Designing a nanobody against Tim21

The target is mitochondrial import inner membrane translocase subunit Tim21, from rosids.

Target sequence: MFVAGYKIFNKALKRVQDDAQVRMRVGYPITGYGQESRNRAARQRIPNRIWHDEEGVEHVEVNFYIRGPHGAGKVFAEMFNDQADKQWKYTYLIVQIQAPSQAQLILESYLPSYNAAN

Starting nanobody, numbered sequentially rather than by an antibody scheme: QVQLVESGGGLVQAGGSLRLSCAASGFDFNFFKTHWYRQAPGKEREWVAAIYSFDGRTHYADSVKGRFTISRDNAKNTVYLQMNSLKPEDTAVYYCNVMLEDSRGLLDDYWGQGTQVTVSS

Modelled complex:
């Protein structure tokens, strides 16, 4: 049973954990957490924002940290529930590797596609 | 050091217009995403509008759609909220929340201090 922010966090984390470039930079396994804290419960609290746009589409924004054996980073994700197919799509999924060296990886971006050939 | 400066608030009659600005000062910053929020005394902060830098897409709360327009000027590192047909219910402190990419390529959120909008009947 998940609240919306946790559902989106889990989707983003799985995508990040499966990404070859992220794994190359930070190693595996990769853990995700919401805050830098000595308190475990606080670390697992994932910052999130939820809003509904003018068409009633739900948007969920999550930001969290990742850590692997060789490095760490921060993840910025936003998804929306597409009314056309009721599937969650990424607005963006960005991983900023902070250790061992800085890098920015854009894993997903949803650009409006003009799909006249459908 | 990033500083966000909101401006453009003030006192206006119902039916009037104001244009709010949210400007980032500093070197080598790019806007990624901007939200406007507002908070009336004794109420929870309310989301108002959003704009994304990468495609220019905008979103609005239902309560302001058709009256407010969010836009950006990338050359000036400034985001605007044009507010038309103002109502007393729009009275609030308006805050910009900006996700910036800093000179190291890191994204982070920054909040302005707010600008007061007062709409008299």
């Amino acid at each position: 049973m998940f609240v919306a922010g946790y559902k989106i966090f889990n989707k983003a984390l799985k995508r990040v954990q499966d990404d070859a470039q992220v794994r190359m930079r930070v190693g595996y396994p990769i853990t995700g957490y919401g805050q830098e804290s000595r308190n475990r419960a606080a670390r697992q609290r994932i910052p999130n924002r939820i809003w509904h746009d003018e068409e009633g589409v739900e948007h969920v924004e999550v930001n969290f940290y990742i850590r692997g054996p060789h490095g760490a980073g921060k993840v910025f994700a936003e998804m929306f529930n597409d009314q056309a197919d009721k599937q969650w799509k990424y607005t963006y999924l960005i991983v900023q590797i902070q250790a061992p060296s800085q890098a920015q990886l854009i894993l997903e971006s949803y650009l409006p596609s003009y799909n006249a050939a459908n | 050091q990033v500083q966000l400066v909101e401006s453009g608030g003030g006192l206006v009659q119902a039916g009037g217009s104001l244009r709010l600005s949210c400007a980032a000062s500093g070197f080598d910053f790019n806007f990624f995403k901007t939200h406007w929020y507002r908070q009336a005394p004794g109420k929870e902060r309310e989301w108002v509008a959003a704009i994304y830098s990468f495609d220019g897409r905008t979103h609005y709360a239902d309560s302001v759609k058709g009256r407010f327009t969010i836009s950006r000027d990338n050359a000036k590192n400034t985001v605007y909220l044009q507010m038309n047909s103002l109502k007393p219910e729009d009275t609030a402190v308006y805050y910009c929340n900006v996700m910036l990419e800093d000179s190291r390529g890191l994204l982070d959120d920054y909040w302005g201090q707010g600008t007061q909008v007062t709409v008299s009947s």

Every structure and binding effect here is computed, not measured.

The first variant changes binder Phe54 to Tyr and Leu106 to Trp, and the call is that predicted binding is down. In CDR2, Phe54 rests on target Tyr92 and Leu111, and the tyrosine trades Tyr92 for Thr91. In CDR3, position 106 leaves target Gln96 for Ala103 and Gln104. The nanobody shifts, perhaps to accommodate the larger side chains, and binder His35 moves from target Trp51 to Arg49. The starting design remains the running best.

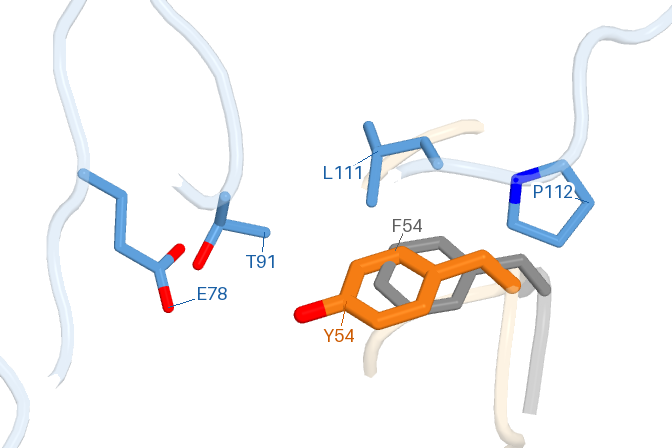
Phe54 to Tyr near target Thr91 and Leu111, with the old side chain gray, the new one orange and target residues blue. Throughout, dashed lines are the polar contacts of just the one model drawn; the text goes by what most predictions agree on, which may be fewer bonds.

Changing binder Asp55 to Met and Leu107 to Trp leaves predicted affinity about as it is. Asp55 only grazes target Pro112, whereas methionine lies against Thr91. Leu107 covers target Phe76 and Ile94 and makes a backbone hydrogen bond to Gln96. Tryptophan keeps Phe76 but turns toward Pro47, Asn63 and Tyr65, hydrogen bonding to the last. The pose moves and binder Lys33 loses target Tyr92, so gains and losses may cancel. Neither substitution is kept.

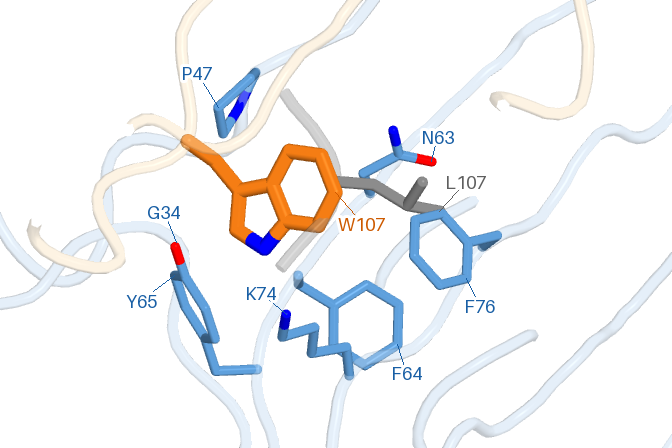
Leu107 to Trp among target Pro47, Asn63, Tyr65 and Phe76.

With Asn30 to Arg in CDR1 and Ser53 to Pro in CDR2, the binder is predicted to associate far less readily than the running best. Neither original residue holds a steady contact, and the variant cannot be placed reliably, so contacts do not explain the loss. Proline might distort the loop between binder Tyr52 and Phe54.

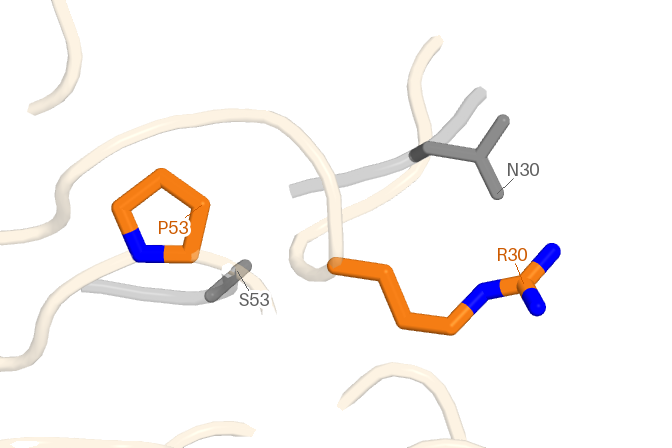
Ser53 to Pro and Asn30 to Arg, with no target residue near enough to draw.

Binder Phe32 to Tyr with Tyr52 to Phe is predicted to weaken binding greatly. In the running best, Phe32 of CDR1 sits against target Tyr92 and Ile94, while Tyr52 hydrogen bonds to target Glu78. No dependable pose emerges. Adding a hydroxyl at a hydrophobic patch and removing one beside a carboxylate could each be costly.

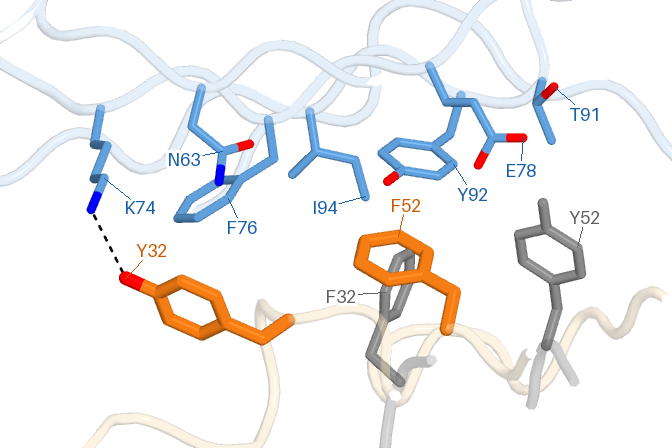
Tyr52 to Phe and Phe32 to Tyr near target Glu78, Tyr92 and Ile94.

The variant with binder Lys33 to Tyr and Leu107 to Tyr is expected to bind far less avidly than the running best. Lys33 in CDR1 forms salt bridges with target Glu61 and Glu78 and a hydrogen bond to Tyr92. The new arrangement is uncertain, but neutral tyrosine cannot replace that charge. Disturbing Leu107 on target Phe76 and Ile94 may also contribute.

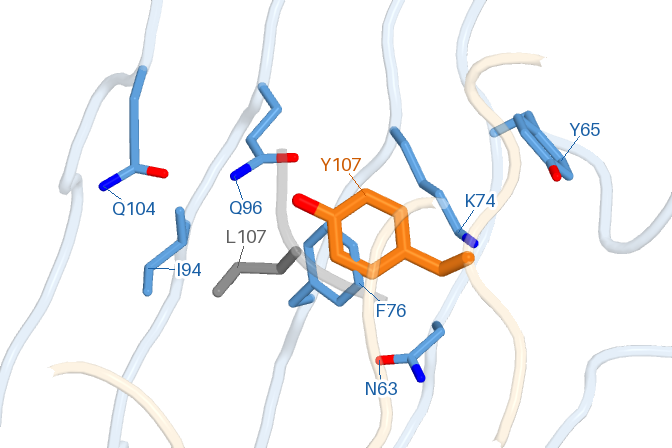
Leu107 to Tyr beside target Phe76, Ile94 and Gln96.

Pairing binder Tyr52 to Phe with Asp109 to Glu severely compromises predicted affinity, leaving no trustworthy pose. Phenylalanine lacks the hydroxyl that reaches target Glu78. Asp109 in CDR3 forms a salt bridge with target Arg49, and glutamate, though equally charged, may be too long for that geometry.

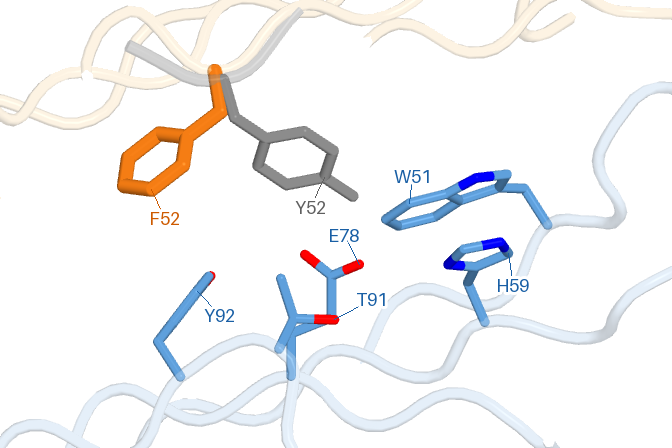
Tyr52 to Phe near target Trp51, Glu78 and Thr91.

For binder Tyr52 to Trp with Asp109 to Glu, the computed call is that binding is sharply down. The new contacts are unresolved, but a bulky indole may fit poorly where tyrosine meets target Glu78 and Thr91. Because this variant and the previous one share Glu109, the two positions cannot be judged separately.

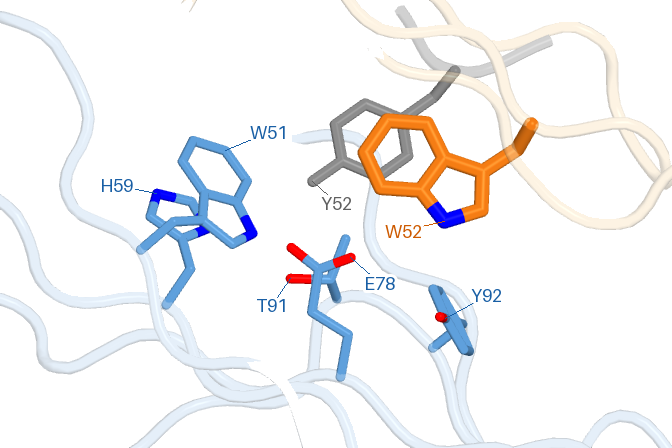
Tyr52 to Trp near target Trp51, Glu78 and Thr91.

Changing binder Arg57 to Ser and Gly105 to Tyr greatly weakens modelled affinity. Arg57 in CDR2 only brushes target Leu111 and Pro112, while the Gly105 backbone hydrogen bonds to target Gln96. The variant has no reliable placement; one possibility is that CDR3 needs glycine's flexibility here.

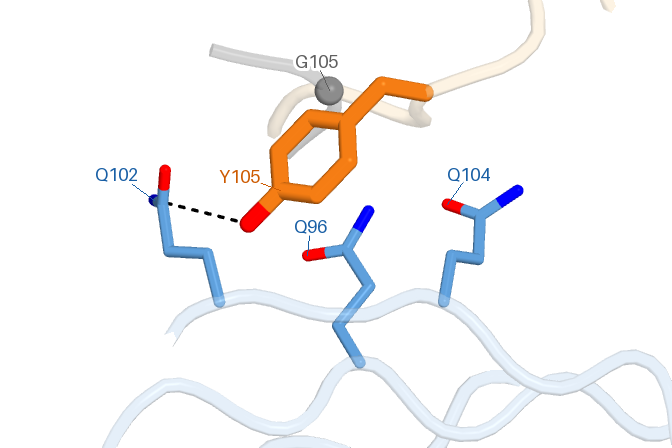
Gly105 to Tyr beside target Gln96, Gln102 and Gln104.

With Phe54 to Tyr and Asp108 to Val, the binder is predicted to associate less readily than the running best. The pose is uncertain. Tyrosine adds polarity to a ring that lies on target Tyr92 and Leu111, and valine removes a CDR3 charge that just reaches target Lys74. Either could matter.

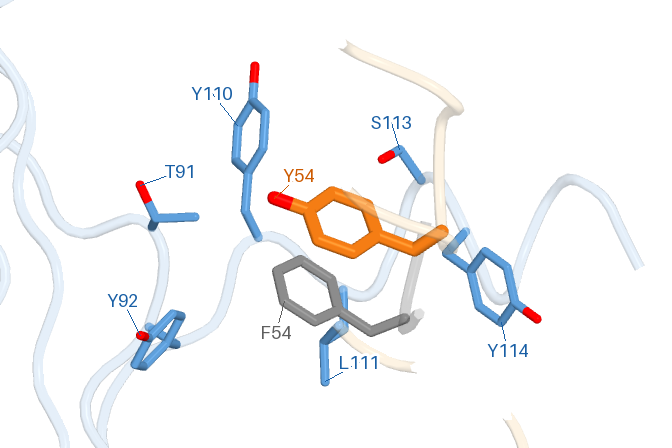
Phe54 to Tyr among target Thr91, Tyr92, Leu111 and Tyr114.

Binder Asp28 to Asn with Phe54 to Tyr is predicted to weaken binding, again without a dependable pose. Asp28 in CDR1 has no lasting contact to lose. Every variant carrying Tyr54 falls behind, which casts suspicion on the hydroxyl, although it is never tested alone.

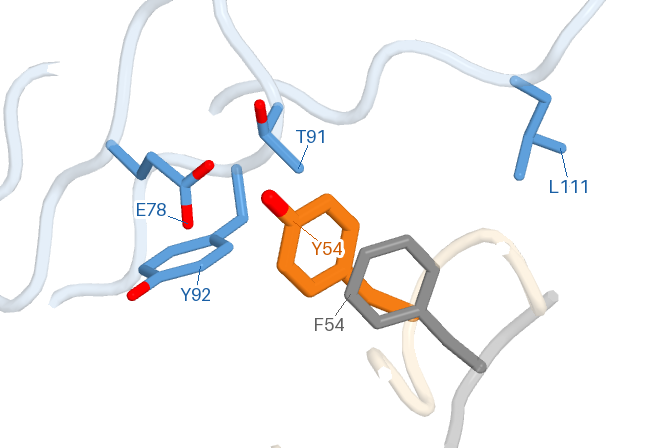
Phe54 to Tyr near target Glu78, Thr91, Tyr92 and Leu111.

The variant with binder Phe32 to Lys and Asp108 to Lys is expected to bind far less avidly than the running best. Its contacts cannot be assigned. In the earlier pose, Lys32 would bring a charge onto target Tyr92 and Ile94, and Lys108 would approach the like charge of target Lys74, both plausibly unfavorable.

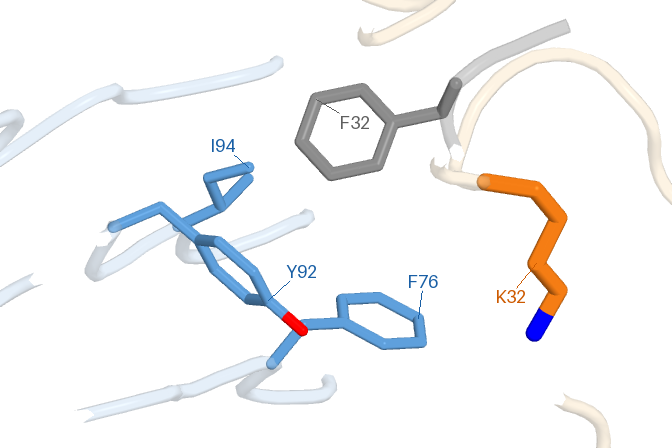
Phe32 to Lys beside target Phe76, Tyr92 and Ile94.

Combining binder Lys33 to Ile with His35 to Phe severely compromises predicted affinity, and no convincing complex forms in the model. Isoleucine cannot pair with target Glu61 and Glu78, which probably leaves their charges poorly compensated. Replacing His35, which lies against target Trp51, may add to the cost.

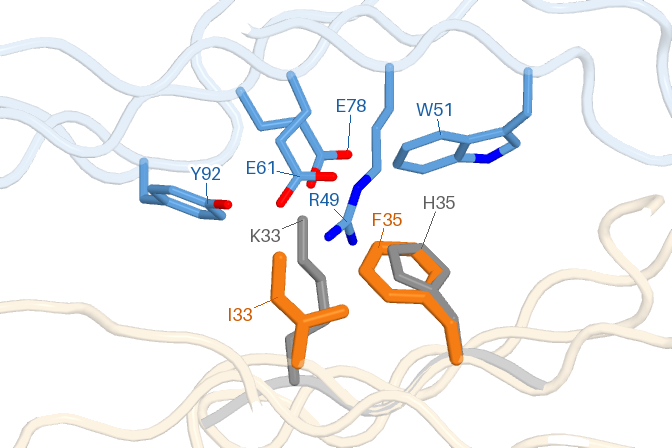
Lys33 to Ile and His35 to Phe near target Trp51, Glu61 and Glu78.

For binder Glu101 to Leu with Leu107 to His, both in CDR3, the call is that predicted binding is up. Position 101 only skims target Gln104 before and after. His107 has no steady contact, but binder Leu106 takes over the packing on target Phe76 and Ile94 and the backbone hydrogen bond to Gln96. The loop apparently rearranges so that a leucine still covers this hydrophobic patch, perhaps more comfortably. Neither substitution can be credited alone, and both enter the new running best.

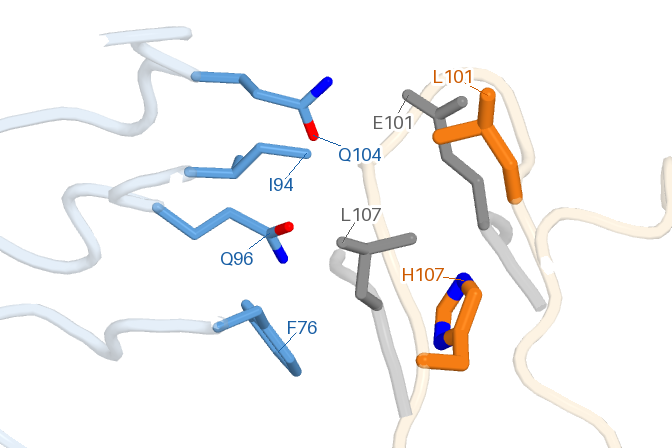
Leu107 to His and Glu101 to Leu with target Phe76, Ile94, Gln96 and Gln104.

Changing binder Lys33 to Thr and Arg57 to Glu greatly weakens predicted affinity and leaves the pose unresolved. Threonine is short and neutral, a poor partner for target Glu61 and Glu78. In the running best, Arg57 now hydrogen bonds to the backbone of target Tyr110 and leans on Pro112, a role glutamate is unlikely to fill.

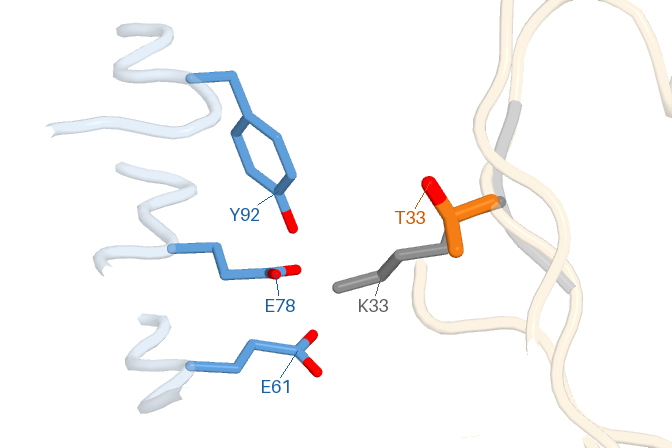
Lys33 to Thr near target Glu61, Glu78 and Tyr92.

With Phe32 to Asn and Arg57 to Asp, the binder is predicted to associate far less readily than the running best. There is no reliable pose to inspect. Asparagine offers little hydrophobic surface to target Tyr92 and Ile94, and aspartate presumably forfeits the hydrogen bond to target Tyr110.

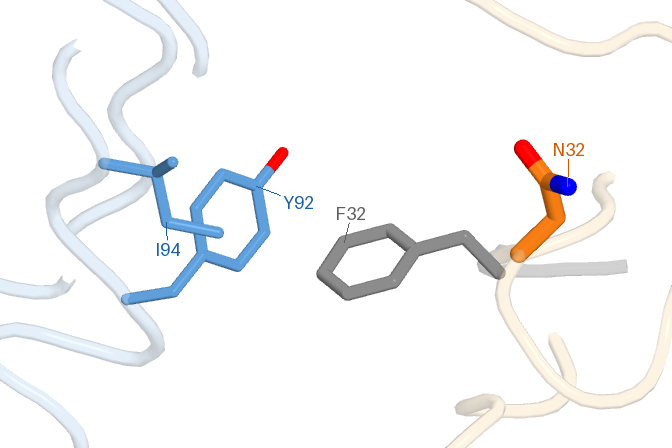
Phe32 to Asn beside target Tyr92 and Ile94.

Binder Gly105 to Thr with Leu106 to Glu is predicted to weaken binding. Neither new residue engages the target steadily, so position 106 gives up target Phe76, Ile94 and Gln96, consistent with a charge avoiding a hydrophobic patch. Binder Leu101 moves onto target Phe76 and binder His59 gains a hydrogen bond to target Glu54, apparently without making up the difference.

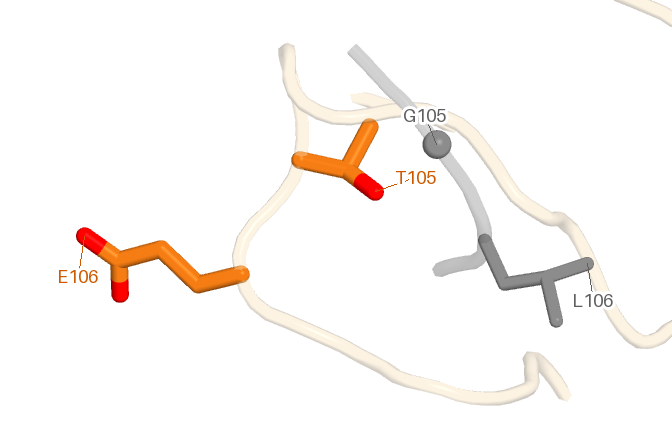
Leu106 to Glu and Gly105 to Thr, with no target residue near enough to draw.

The variant with binder Phe54 to Asp and Leu106 to Ile is expected to bind less avidly than the running best. Phe54 by now only grazes target Thr91 and Tyr92, whereas aspartate hydrogen bonds to Ser113 and lies against Tyr114. Isoleucine keeps leucine's contacts and adds a backbone hydrogen bond to target Gln104. These gains do not explain the decline, though stripping water from aspartate could cost more than its bonds return.

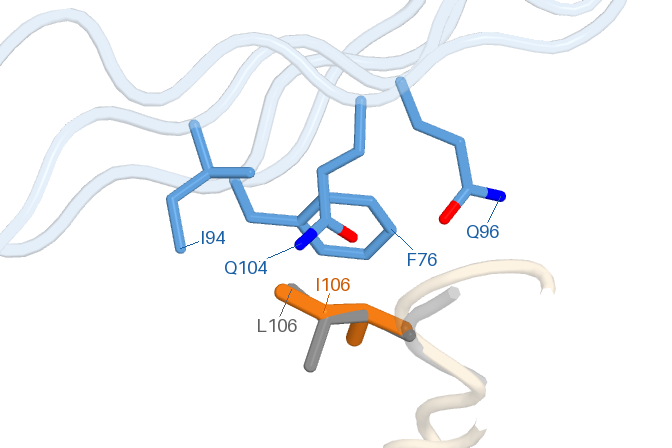
Leu106 to Ile with target Phe76, Ile94, Gln96 and Gln104.

Pairing binder His59 to Leu in CDR2 with Met99 to Leu in CDR3 boosts predicted affinity. The histidine touches Trp51, Asp53 and His59 of the target, and Leu59 keeps only Asp53. Leu99 rests on target Phe76 as methionine does. Elsewhere, binder Tyr60 gains packing against target Glu54, and binder Leu106 adds a backbone hydrogen bond to target Gln104. The benefit may come from these residues seating better, but neither substitution is isolated. Both are carried forward.

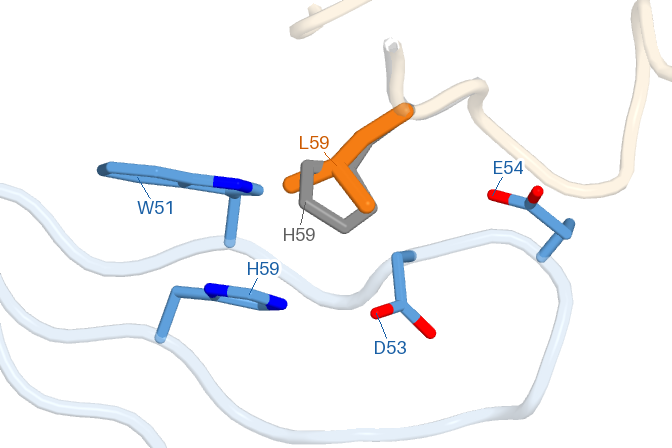
Binder His59 to Leu near target Trp51, Asp53, Glu54 and His59.

For binder Arg104 to Ile with Gly105 to Leu, the computed call is that binding is far down. The backbone hydrogen bond from Arg104 to target Gln96 disappears, and isoleucine meets target Lys74 instead. Leu105 loses glycine's light touch on target Gln96 and Gln104. As in the other variants at position 105, losing glycine may disfavor the loop's shape.

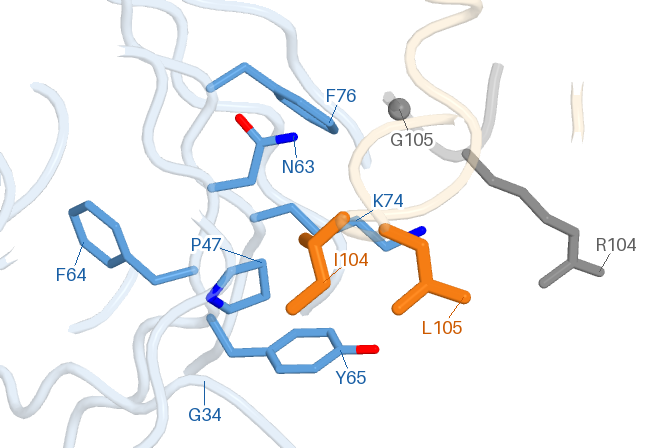
Arg104 to Ile and Gly105 to Leu with target Tyr65, Lys74 and Phe76.

The overall best design carries His59 to Leu, Met99 to Leu, Glu101 to Leu and Leu107 to His. It is predicted to bind far better than the start, with moderate confidence in the modelled interface.

Final sequence: QVQLVESGGGLVQAGGSLRLSCAASGFDFNFFKTHWYRQAPGKEREWVAAIYSFDGRTLYADSVKGRFTISRDNAKNTVYLQMNSLKPEDTAVYYCNVLLLDSRGLHDDYWGQGTQVTVSS

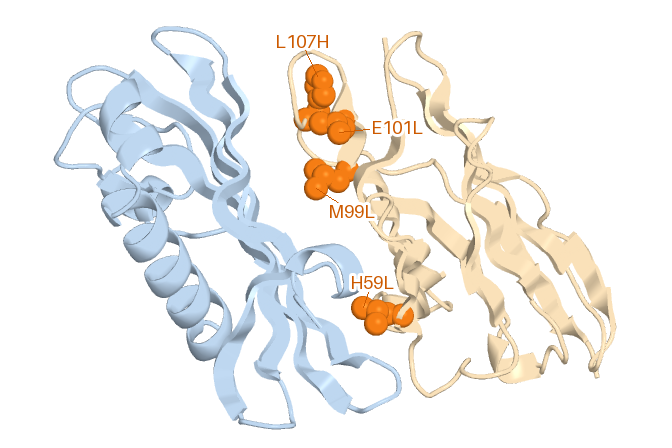
The whole final complex, with the target pale blue, the binder pale orange and side chains that differ from the start as orange spheres.

The predictions favor a binder that matches the charges on Tim21's strands and covers the hydrophobic surface beside them, though paired substitutions make each single-position preference an inference. On the polar side, they favor binder Lys33 at target Glu61 and Glu78, the hydroxyl of binder Tyr52 at target Glu78, and binder Asp109 and Asp108 opposite target Arg49 and Lys74, respectively. For packing, they favor binder Phe32 on target Tyr92 and Ile94, binder Phe54 on target Leu111, and binder leucines at 99 and 106 over target Phe76, with the CDR3 backbone bonding to target Gln96 and Gln104. Binder His35, Trp47, Leu59 and Tyr60 hold the edge formed by target Trp51, Asp53 and Glu54.

In the binder, the predictions argue against removing the charge at 33, adding polarity at 32 or 54, putting an acid at 57 or 106, and replacing Tyr52 or Gly105. Extra contacts alone are a poor guide: the favored variants preserve the charged and aromatic anchors and keep a leucine on the target's Phe76 and Ile94 patch.